# Tuning an antibody against the Rho-binding antiterminator

The starting design is an antibody Fv that sits across the N-terminus and nearby strands of its target, the Rho-binding antiterminator.

Target: MKRLKVIIKDQFDKELIALAKVRPMNDHVLELHKSVEHIEIDDEIILPNMDLLYENPKDGKIYKLVGPFSEE

Starting design: VH: QVQLVQSGAEVKKPGSSVKVSCKASGGNFRKDIMHWVRQAPGQGLEWMGEITVAIGKTDYNQRFKGRVTITADESTSTAYMELSSLRSEDTAVYYCARSKLFSISGYLDIWGQGTLVTVSS VL: DIVMTQTPLSLSVTPGQPASISCRSSQSLLNLDGINQLHWYLQKPGQSPQLLIYEASKRFSGVPDRFSGSGSGTDFTLKISRVEAEDVGVYYCMQSFDFPDTFGQGTKLEIK

In silico complex, binder last:
């Protein structure tokens, strides 16, 4: 799948839902954390840094990916 | 009201390239994902690729194997599709269409009018 | 690639009668959030495609309520409760679940 809802956690341990774009599935199986190209939240696109943290440059909020969100 | 207006019809020789433009108006181009879809005469629709305008990231249908290049210019709110090494099979109407960033589903809610590209010797 | 198969490929309908178009995908289009990544378009003669139904069952703005979509996973249906002359054209299903995006072959709807 190319896009999914994910659970992210800010620097204060607060969980949020964001959209994630995932690399095309023609690659070898990767962990979700390494497969996310960017997240989309609050009108922002945020790319991961080398430590897999998602920093919003406009306000300094920092997120990390927790995992996929599912209905169940 | 968002509109997509494409450049005019083109006639090309085999082996050449074509670059089709798609100008967006009435919206926020930076929040668009711009897609290119073609339709050969009497045939169905074929997705060629997309660009996430805000970050310039492209994703291509591998069927075109490096012959397609999609770009966007935020200053003019214009997306471009360039198809190289043209063959007669590339004769088609080329559409731009958009989906919205921040939507999970990727549906194409606005389409351009289409650009006929004819490849003949 | 996800293969999208439409049936029938051609449909001739008396005005005022219902029409039904099937679209089947080679894999499930149901995302983890419970949303089907399946959309329907109409291409009227000489026009660009236009969005009718998104996410399997949601009508796009301005689309008459005689159009409805249903289904989940791999089996989807577009229904027109009463066909009108303006409904003539080619109907396409499209998946946006995985790259590359793919369309069904199209179903040509005609008035008999």
């Amino acid at each position: 799948m190319k896009r999914l809802k994910v659970i992210i956690k800010d620097q204060f341990d607060k969980e949020l839902i964001a959209l994630a774009k995932v690399r095309p599935m023609n690659d070898h199986v990767l962990e979700l954390h390494k497969s996310v190209e960017h997240i989309e939240i609050d009108d922002e696109i945020i790319l991961p840094n080398m430590d897999l943290l998602y920093e919003n440059p406009k306000d300094g909020k920092i997120y990390k990916l927790v995992g996929p969100f599912s209905e169940e | 009201q968002v509109q997509l207006v494409q450049s005019g019809a083109e006639v090309k020789k085999p082996g050449s390239s074509v670059k089709v433009s798609c100008k967006a108006s009435g919206g926020n181009f930076r929040k668009d994902i711009m897609h290119w879809v073609r339709q050969a005469p009497g045939q169905g629709l074929e997705w060629m690729g997309e660009i996430t305008v805000a970050i310039g990231k492209t994703d291509y249908n591998q069927r075109f194997k490096g012959r397609v290049t999609i770009t966007a210019d935020e200053s003019t709110s214009t997306a471009y599709m360039e198809l190289s090494s043209l063959r007669s099979e590339d004769t088609a109407v080329y559409y731009c269409a958009r989906s919205k960033l921040f939507s999970i589903s990727g549906y194409l809610d606005i389409w351009g009018q289409g650009t006929l590209v004819t490849v003949s010797s | 690639d996800i293969v999208m198969t439409q049936t029938p490929l051609s449909l001739s309908v008396t005005p005022g009668q219902p029409a039904s178009i099937s679209c089947r995908s080679s894999q499930s289009l149901l995302n983890l959030d419970g949303i089907n990544q399946l959309h329907w378009y109409l291409q009227k003669p000489g026009q660009s495609p236009q969005l009718l139904i998104y996410e399997a069952s949601k009508r796009f703005s301005g689309v008459p309520d005689r159009f409805s979509g249903s289904g989940s996973g791999t089996d989807f249906t577009l229904k027109i409760s009463r066909v009108e002359a303006e409904d003539v054209g080619v109907y396409y299903c499209m998946q946006s679940f995985d790259f590359p995006d793919t369309f069904g072959q199209g179903t040509k709807l005609e008035i008999k």

H: and L: mark the antibody's heavy and light chains, each numbered sequentially; unprefixed residues are the target's. The light chain gathers around Met1 and the basic Lys2, Arg3 and Lys5, while the heavy chain reaches Ile45 and the acidic Glu37, Glu40 and Asp43. Every structure and binding outcome here is computed rather than measured.

## The light-chain loops and their heavy-chain neighbours

Problem: Design 1 puts isoleucine in place of H:Ala54, which grazes Ile45, and glycine in place of L:Asp33, which rests against Lys5. Would it lose grip?

Solution: Yes, its predicted grip loosens greatly, and no reliable pose emerges. Crowding or a floppier loop could be responsible. The start remains the running best.

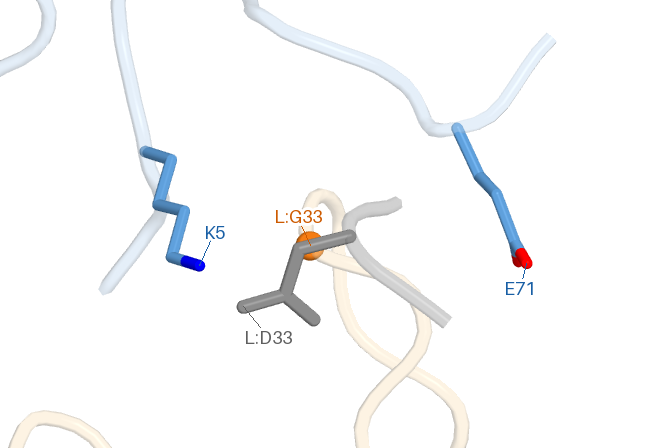
Glycine in place of L:Asp33, overlaid on the earlier pose, with the old side chain gray, the new residue orange, and target Lys5 and Glu71 blue. Throughout, dashed lines are the polar contacts of just the one model drawn; some don't hold up in repeat predictions, and the text doesn't count them.

Problem: Design 2 puts proline in place of L:Asp33, beside Lys5, and asparagine in place of L:Phe97, which covers Met1 and shares a backbone hydrogen bond with Lys2. Does it bind more tightly or more loosely?

Solution: Far more loosely, the prediction says, with no convincing placement. Proline may distort its loop, or Met1 may miss its hydrophobic partner.

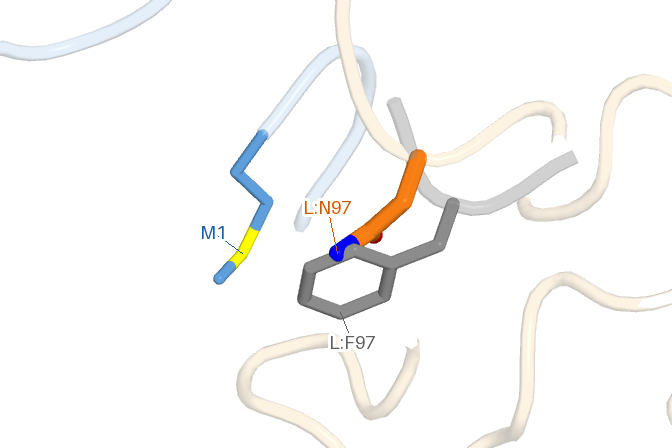
Asparagine in place of L:Phe97, with target Met1.

Problem: Design 3 puts aspartate in place of L:Asn31, which hydrogen-bonds to Arg3's backbone, and tyrosine in place of L:Phe99, which touches Lys2, Lys21 and Pro24. Help, hindrance or neither?

Solution: A predicted help, and both mutations carry forward. L:Asp31 lies against Met1, while L:Tyr99 touches both lysines and hydrogen-bonds to Lys21. H:Glu50 and H:Asp59 lose their salt bridges to those lysines. The hydroxyl, or extra negative charge near the basic N-terminus, may outweigh that loss.

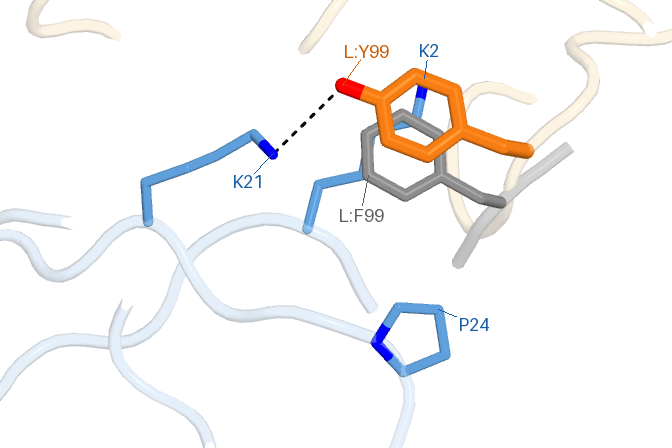
Tyrosine in place of L:Phe99, with target Lys2, Lys21 and Pro24.

Problem: Design 4 puts phenylalanine in place of L:Leu32, which touches Met1 and Leu4, and aspartate in place of L:Tyr99, the partner of Lys2 and Lys21. Would the grip loosen?

Solution: Yes, the modelled grip loosens. L:Phe32 additionally reaches Val29 and Pro68, and L:Asp99 forms a salt bridge with Lys2 but leaves Lys21. Losing the tyrosine may cost more than these contacts repay, though either mutation could be responsible.

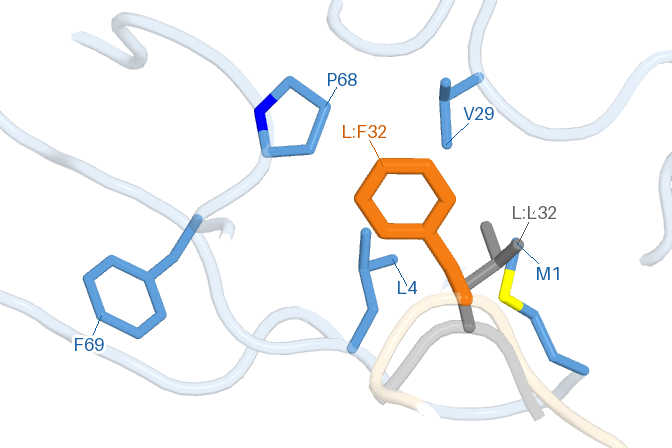
Phenylalanine in place of L:Leu32, with target Met1, Leu4, Val29 and Pro68.

Problem: Design 5 puts asparagine in place of H:Ile55, which meets Ile45, and tryptophan in place of H:Ile104, which meets Lys5 and Leu19. Tighter or looser than the running best?

Solution: Much looser in the prediction, with no dependable pose. Asparagine may suit hydrophobic Ile45 poorly, and tryptophan may be too bulky.

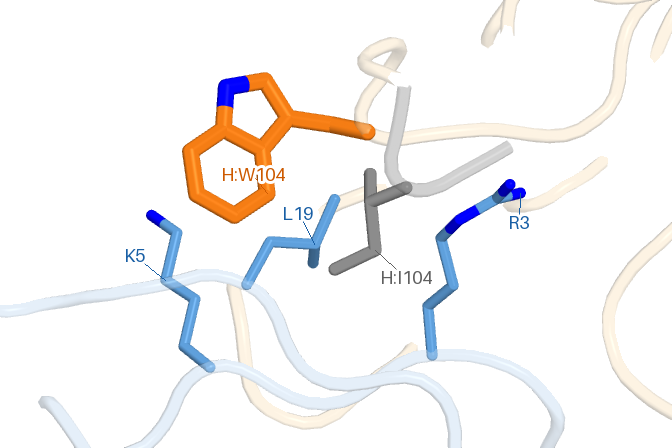
Tryptophan in place of H:Ile104, with target Arg3, Lys5 and Leu19.

Problem: Design 6 puts glutamate in place of L:Tyr99, which lies against Lys2 and hydrogen-bonds to Lys21. What is your verdict?

Solution: A large predicted hindrance, leaving the placement uncertain. An acid looks attractive beside lysines, but their long hydrocarbon stems probably favor a ring here.

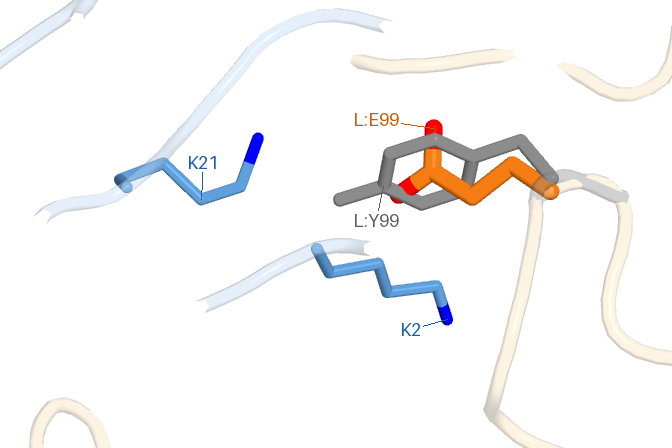
Glutamate in place of L:Tyr99, overlaid on the earlier pose, with target Lys2 and Lys21.

## CDR-H3, CDR-H1 and CDR-L1

Problem: Design 7 puts glutamate in place of H:Gly106, which has no lasting contact with the target. Would it lose grip?

Solution: No, its predicted grip tightens, making it the running best. H:Glu106 forms salt bridges with Lys2 and Arg3, while H:Ile104 trades Leu19 for Arg3. The gain likely comes from pairing charges without sacrificing an existing side chain.

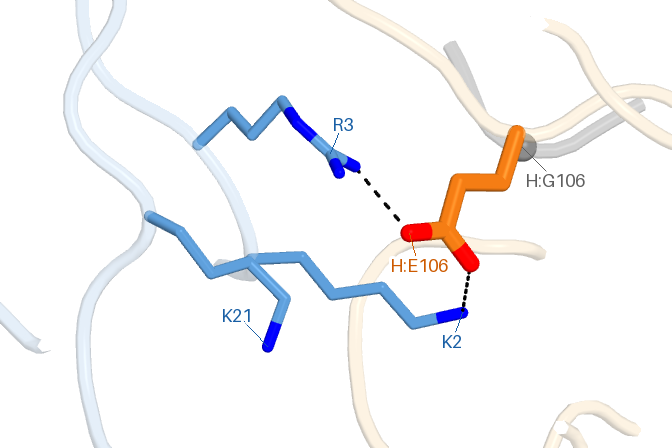
Glutamate in place of H:Gly106, with target Lys2, Arg3 and Lys21.

Problem: Design 8 puts isoleucine in place of H:Lys31, which forms a salt bridge with Asp43. Does it bind more tightly or more loosely?

Solution: Neither; computed binding is about the same, and lysine stays. Isoleucine makes no persistent contact, and H:Leu101 leaves Glu40. Perhaps surrounding water makes the salt bridge worth little.

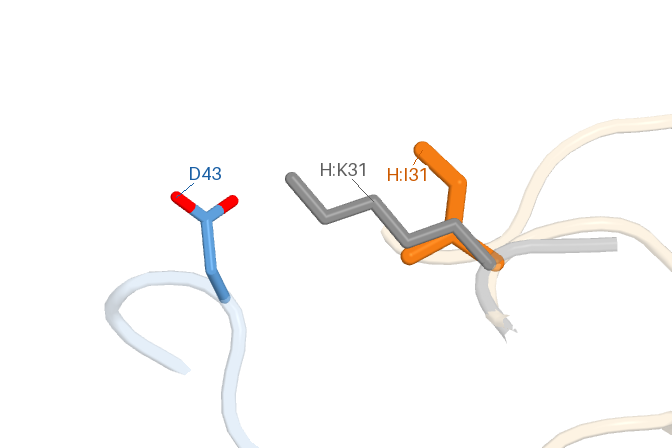
Isoleucine in place of H:Lys31, with target Asp43.

Problem: Design 9 puts isoleucine in place of H:Ser103, which brushes Arg3, Leu19 and Glu40, and asparagine in place of L:Asp33, which hydrogen-bonds to Ser70 and Lys5's backbone. Help, hindrance or neither?

Solution: A help, as modelled, and both mutations join the running best. L:Asn33 hydrogen-bonds to the backbone at Arg3 and Lys5 and touches Leu4. H:Ile103 still only brushes the target, while H:Phe102 gains Ile45. An amide both donates and accepts hydrogen bonds, which plausibly suits a strand's backbone, though isoleucine may contribute by shaping its loop.

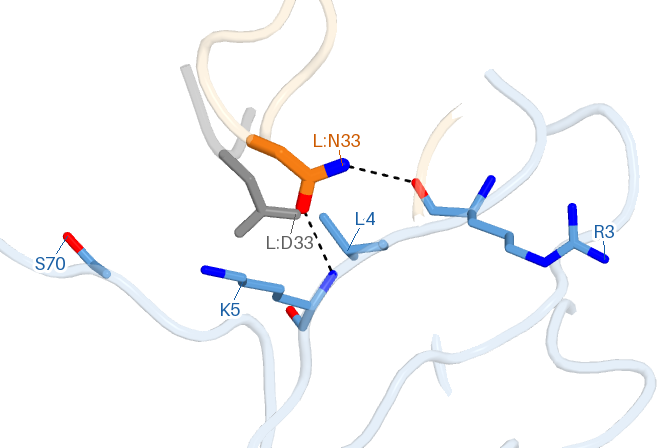
Asparagine in place of L:Asp33, with target Arg3, Leu4, Lys5 and Ser70.

Problem: Design 10 puts asparagine in place of H:Lys31, still paired with Asp43. Would the grip loosen?

Solution: No, the expected grip stays about the same, and the running best stands. The Asp43 contact disappears, again suggesting that it contributes little.

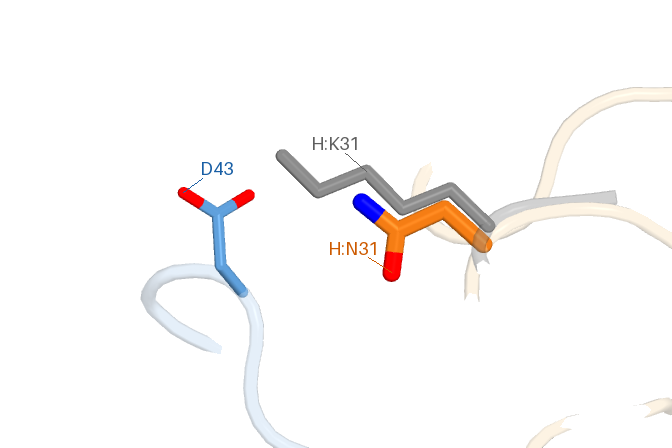
Asparagine in place of H:Lys31, with target Asp43.

Problem: Design 11 puts asparagine in place of both H:Phe102, which spans Glu40, Asp43, Glu44 and Ile45, and L:Leu32, which touches Met1 and Leu4. Tighter or looser?

Solution: Looser, by prediction. H:Asn102 keeps a backbone hydrogen bond to Glu40 and gains Asp42 but loses the ring's broad packing. L:Asn32 retains only Met1. Reduced hydrophobic contact at either site could explain the drop.

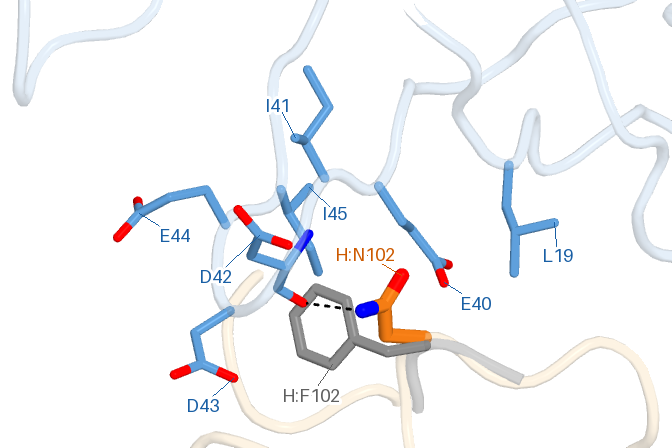
Asparagine in place of H:Phe102, with target Leu19 and Glu40 through Ile45.

## The target's basic and acidic patches

Problem: Design 12 puts aspartate in place of L:Asn33, which holds the backbone at Arg3 and Lys5, and isoleucine in place of L:Tyr99, which engages Lys2 and Lys21. What is your verdict?

Solution: A major predicted hindrance. L:Asp33 regains Ser70 but loses Arg3 and Leu4, and L:Ile99 merely skims Lys2 and Pro24. New salt bridges from H:Glu50 to Lys2 and Lys21 apparently cannot offset the combined losses.

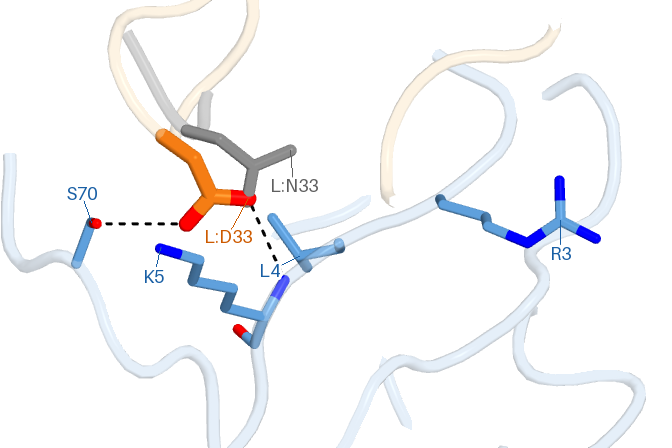
Aspartate in place of L:Asn33, with target Arg3, Leu4, Lys5 and Ser70.

Problem: Design 13 puts aspartate in place of H:Phe102, which covers Ile45 and nearby acids, and glutamate in place of L:Asp31, which touches Met1. Would it lose grip?

Solution: Yes, the computed grip loosens sharply, without a trustworthy pose. Repulsion from Glu40, Asp43 and Glu44 is plausible, although the light-chain mutation may also matter.

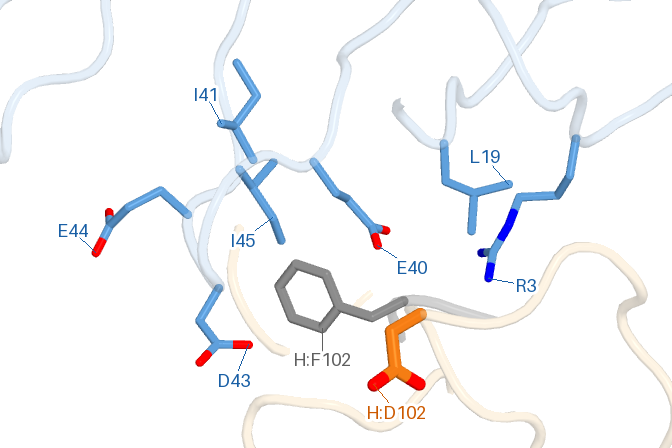
Aspartate in place of H:Phe102, with target residues including Glu40, Asp43, Glu44 and Ile45.

Problem: Design 14 puts leucine in place of H:Ile55, against Ile45, and arginine in place of H:Glu106, paired with Lys2 and Arg3. Does it bind more tightly or more loosely?

Solution: Far more loosely, as predicted, with no clear placement. Reversing the charge probably repels those basic residues, though leucine's different shape is not tested separately.

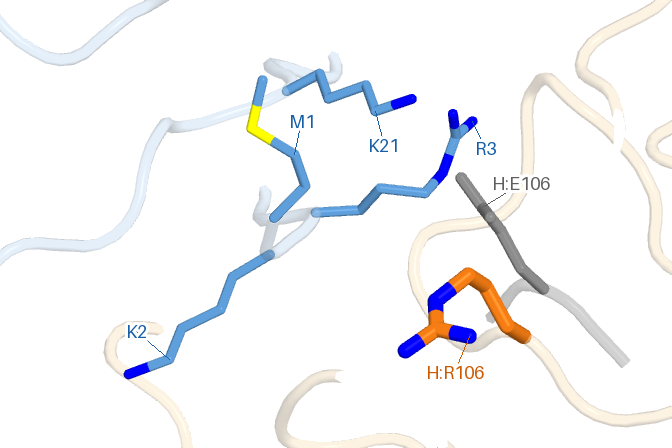
Arginine in place of H:Glu106, with target Met1, Lys2, Arg3 and Lys21.

Problem: Design 15 puts tyrosine in place of H:Glu106, the partner of Lys2 and Arg3, and methionine in place of L:Asn33, bonded to the backbone at Arg3 and Lys5. Help, hindrance or neither?

Solution: A large hindrance to predicted binding. H:Tyr106 rests against Lys2, Arg3 and Lys21, and L:Met33 against Leu4 and Lys5. Packing seems a poor substitute for the salt bridges and hydrogen bonds lost together.

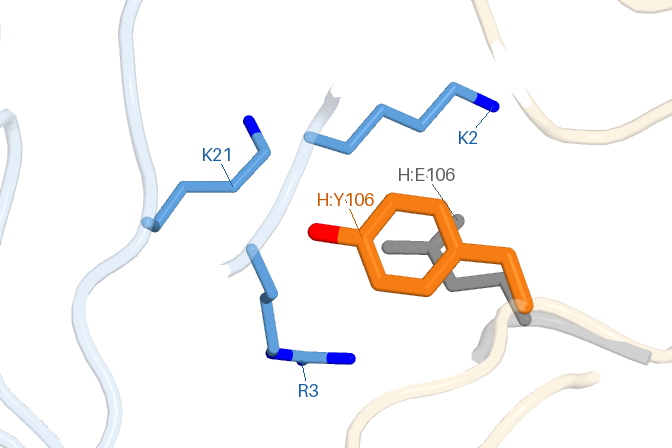
Tyrosine in place of H:Glu106, with target Lys2, Arg3 and Lys21.

## The whole interface

Design 9 is the overall best, predicted to bind far better than the start. It carries H:Ile103, H:Glu106, L:Asp31, L:Asn33 and L:Tyr99.

Final design: VH: QVQLVQSGAEVKKPGSSVKVSCKASGGNFRKDIMHWVRQAPGQGLEWMGEITVAIGKTDYNQRFKGRVTITADESTSTAYMELSSLRSEDTAVYYCARSKLFIISEYLDIWGQGTLVTVSS VL: DIVMTQTPLSLSVTPGQPASISCRSSQSLLDLNGINQLHWYLQKPGQSPQLLIYEASKRFSGVPDRFSGSGSGTDFTLKISRVEAEDVGVYYCMQSFDYPDTFGQGTKLEIK

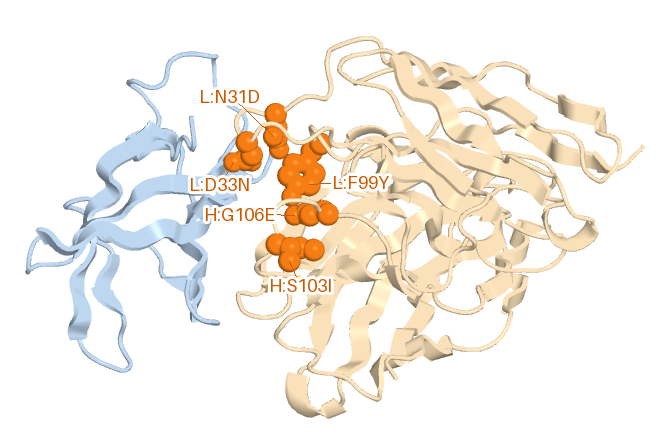
The final complex, with the target pale blue, the binder pale orange, and side chains that differ from the start as orange spheres.

The predictions favor an acid at H:106 facing Lys2 and Arg3, and tyrosine at L:99 beside Lys2 and Lys21; single mutations support both choices. Paired mutations suggest, less firmly, an amide at L:33 for the target's backbone, an aromatic ring at H:102 across Glu40 and Ile45, and hydrophobic side chains at L:32 and L:97 around Met1. The best design also keeps isoleucines at H:55 and H:104, whereas the salt bridge from H:31 appears dispensable.

The predictions disfavor acids at L:99 and, on paired evidence, like charges facing either charged patch or packing gained at the expense of well-placed polar bonds.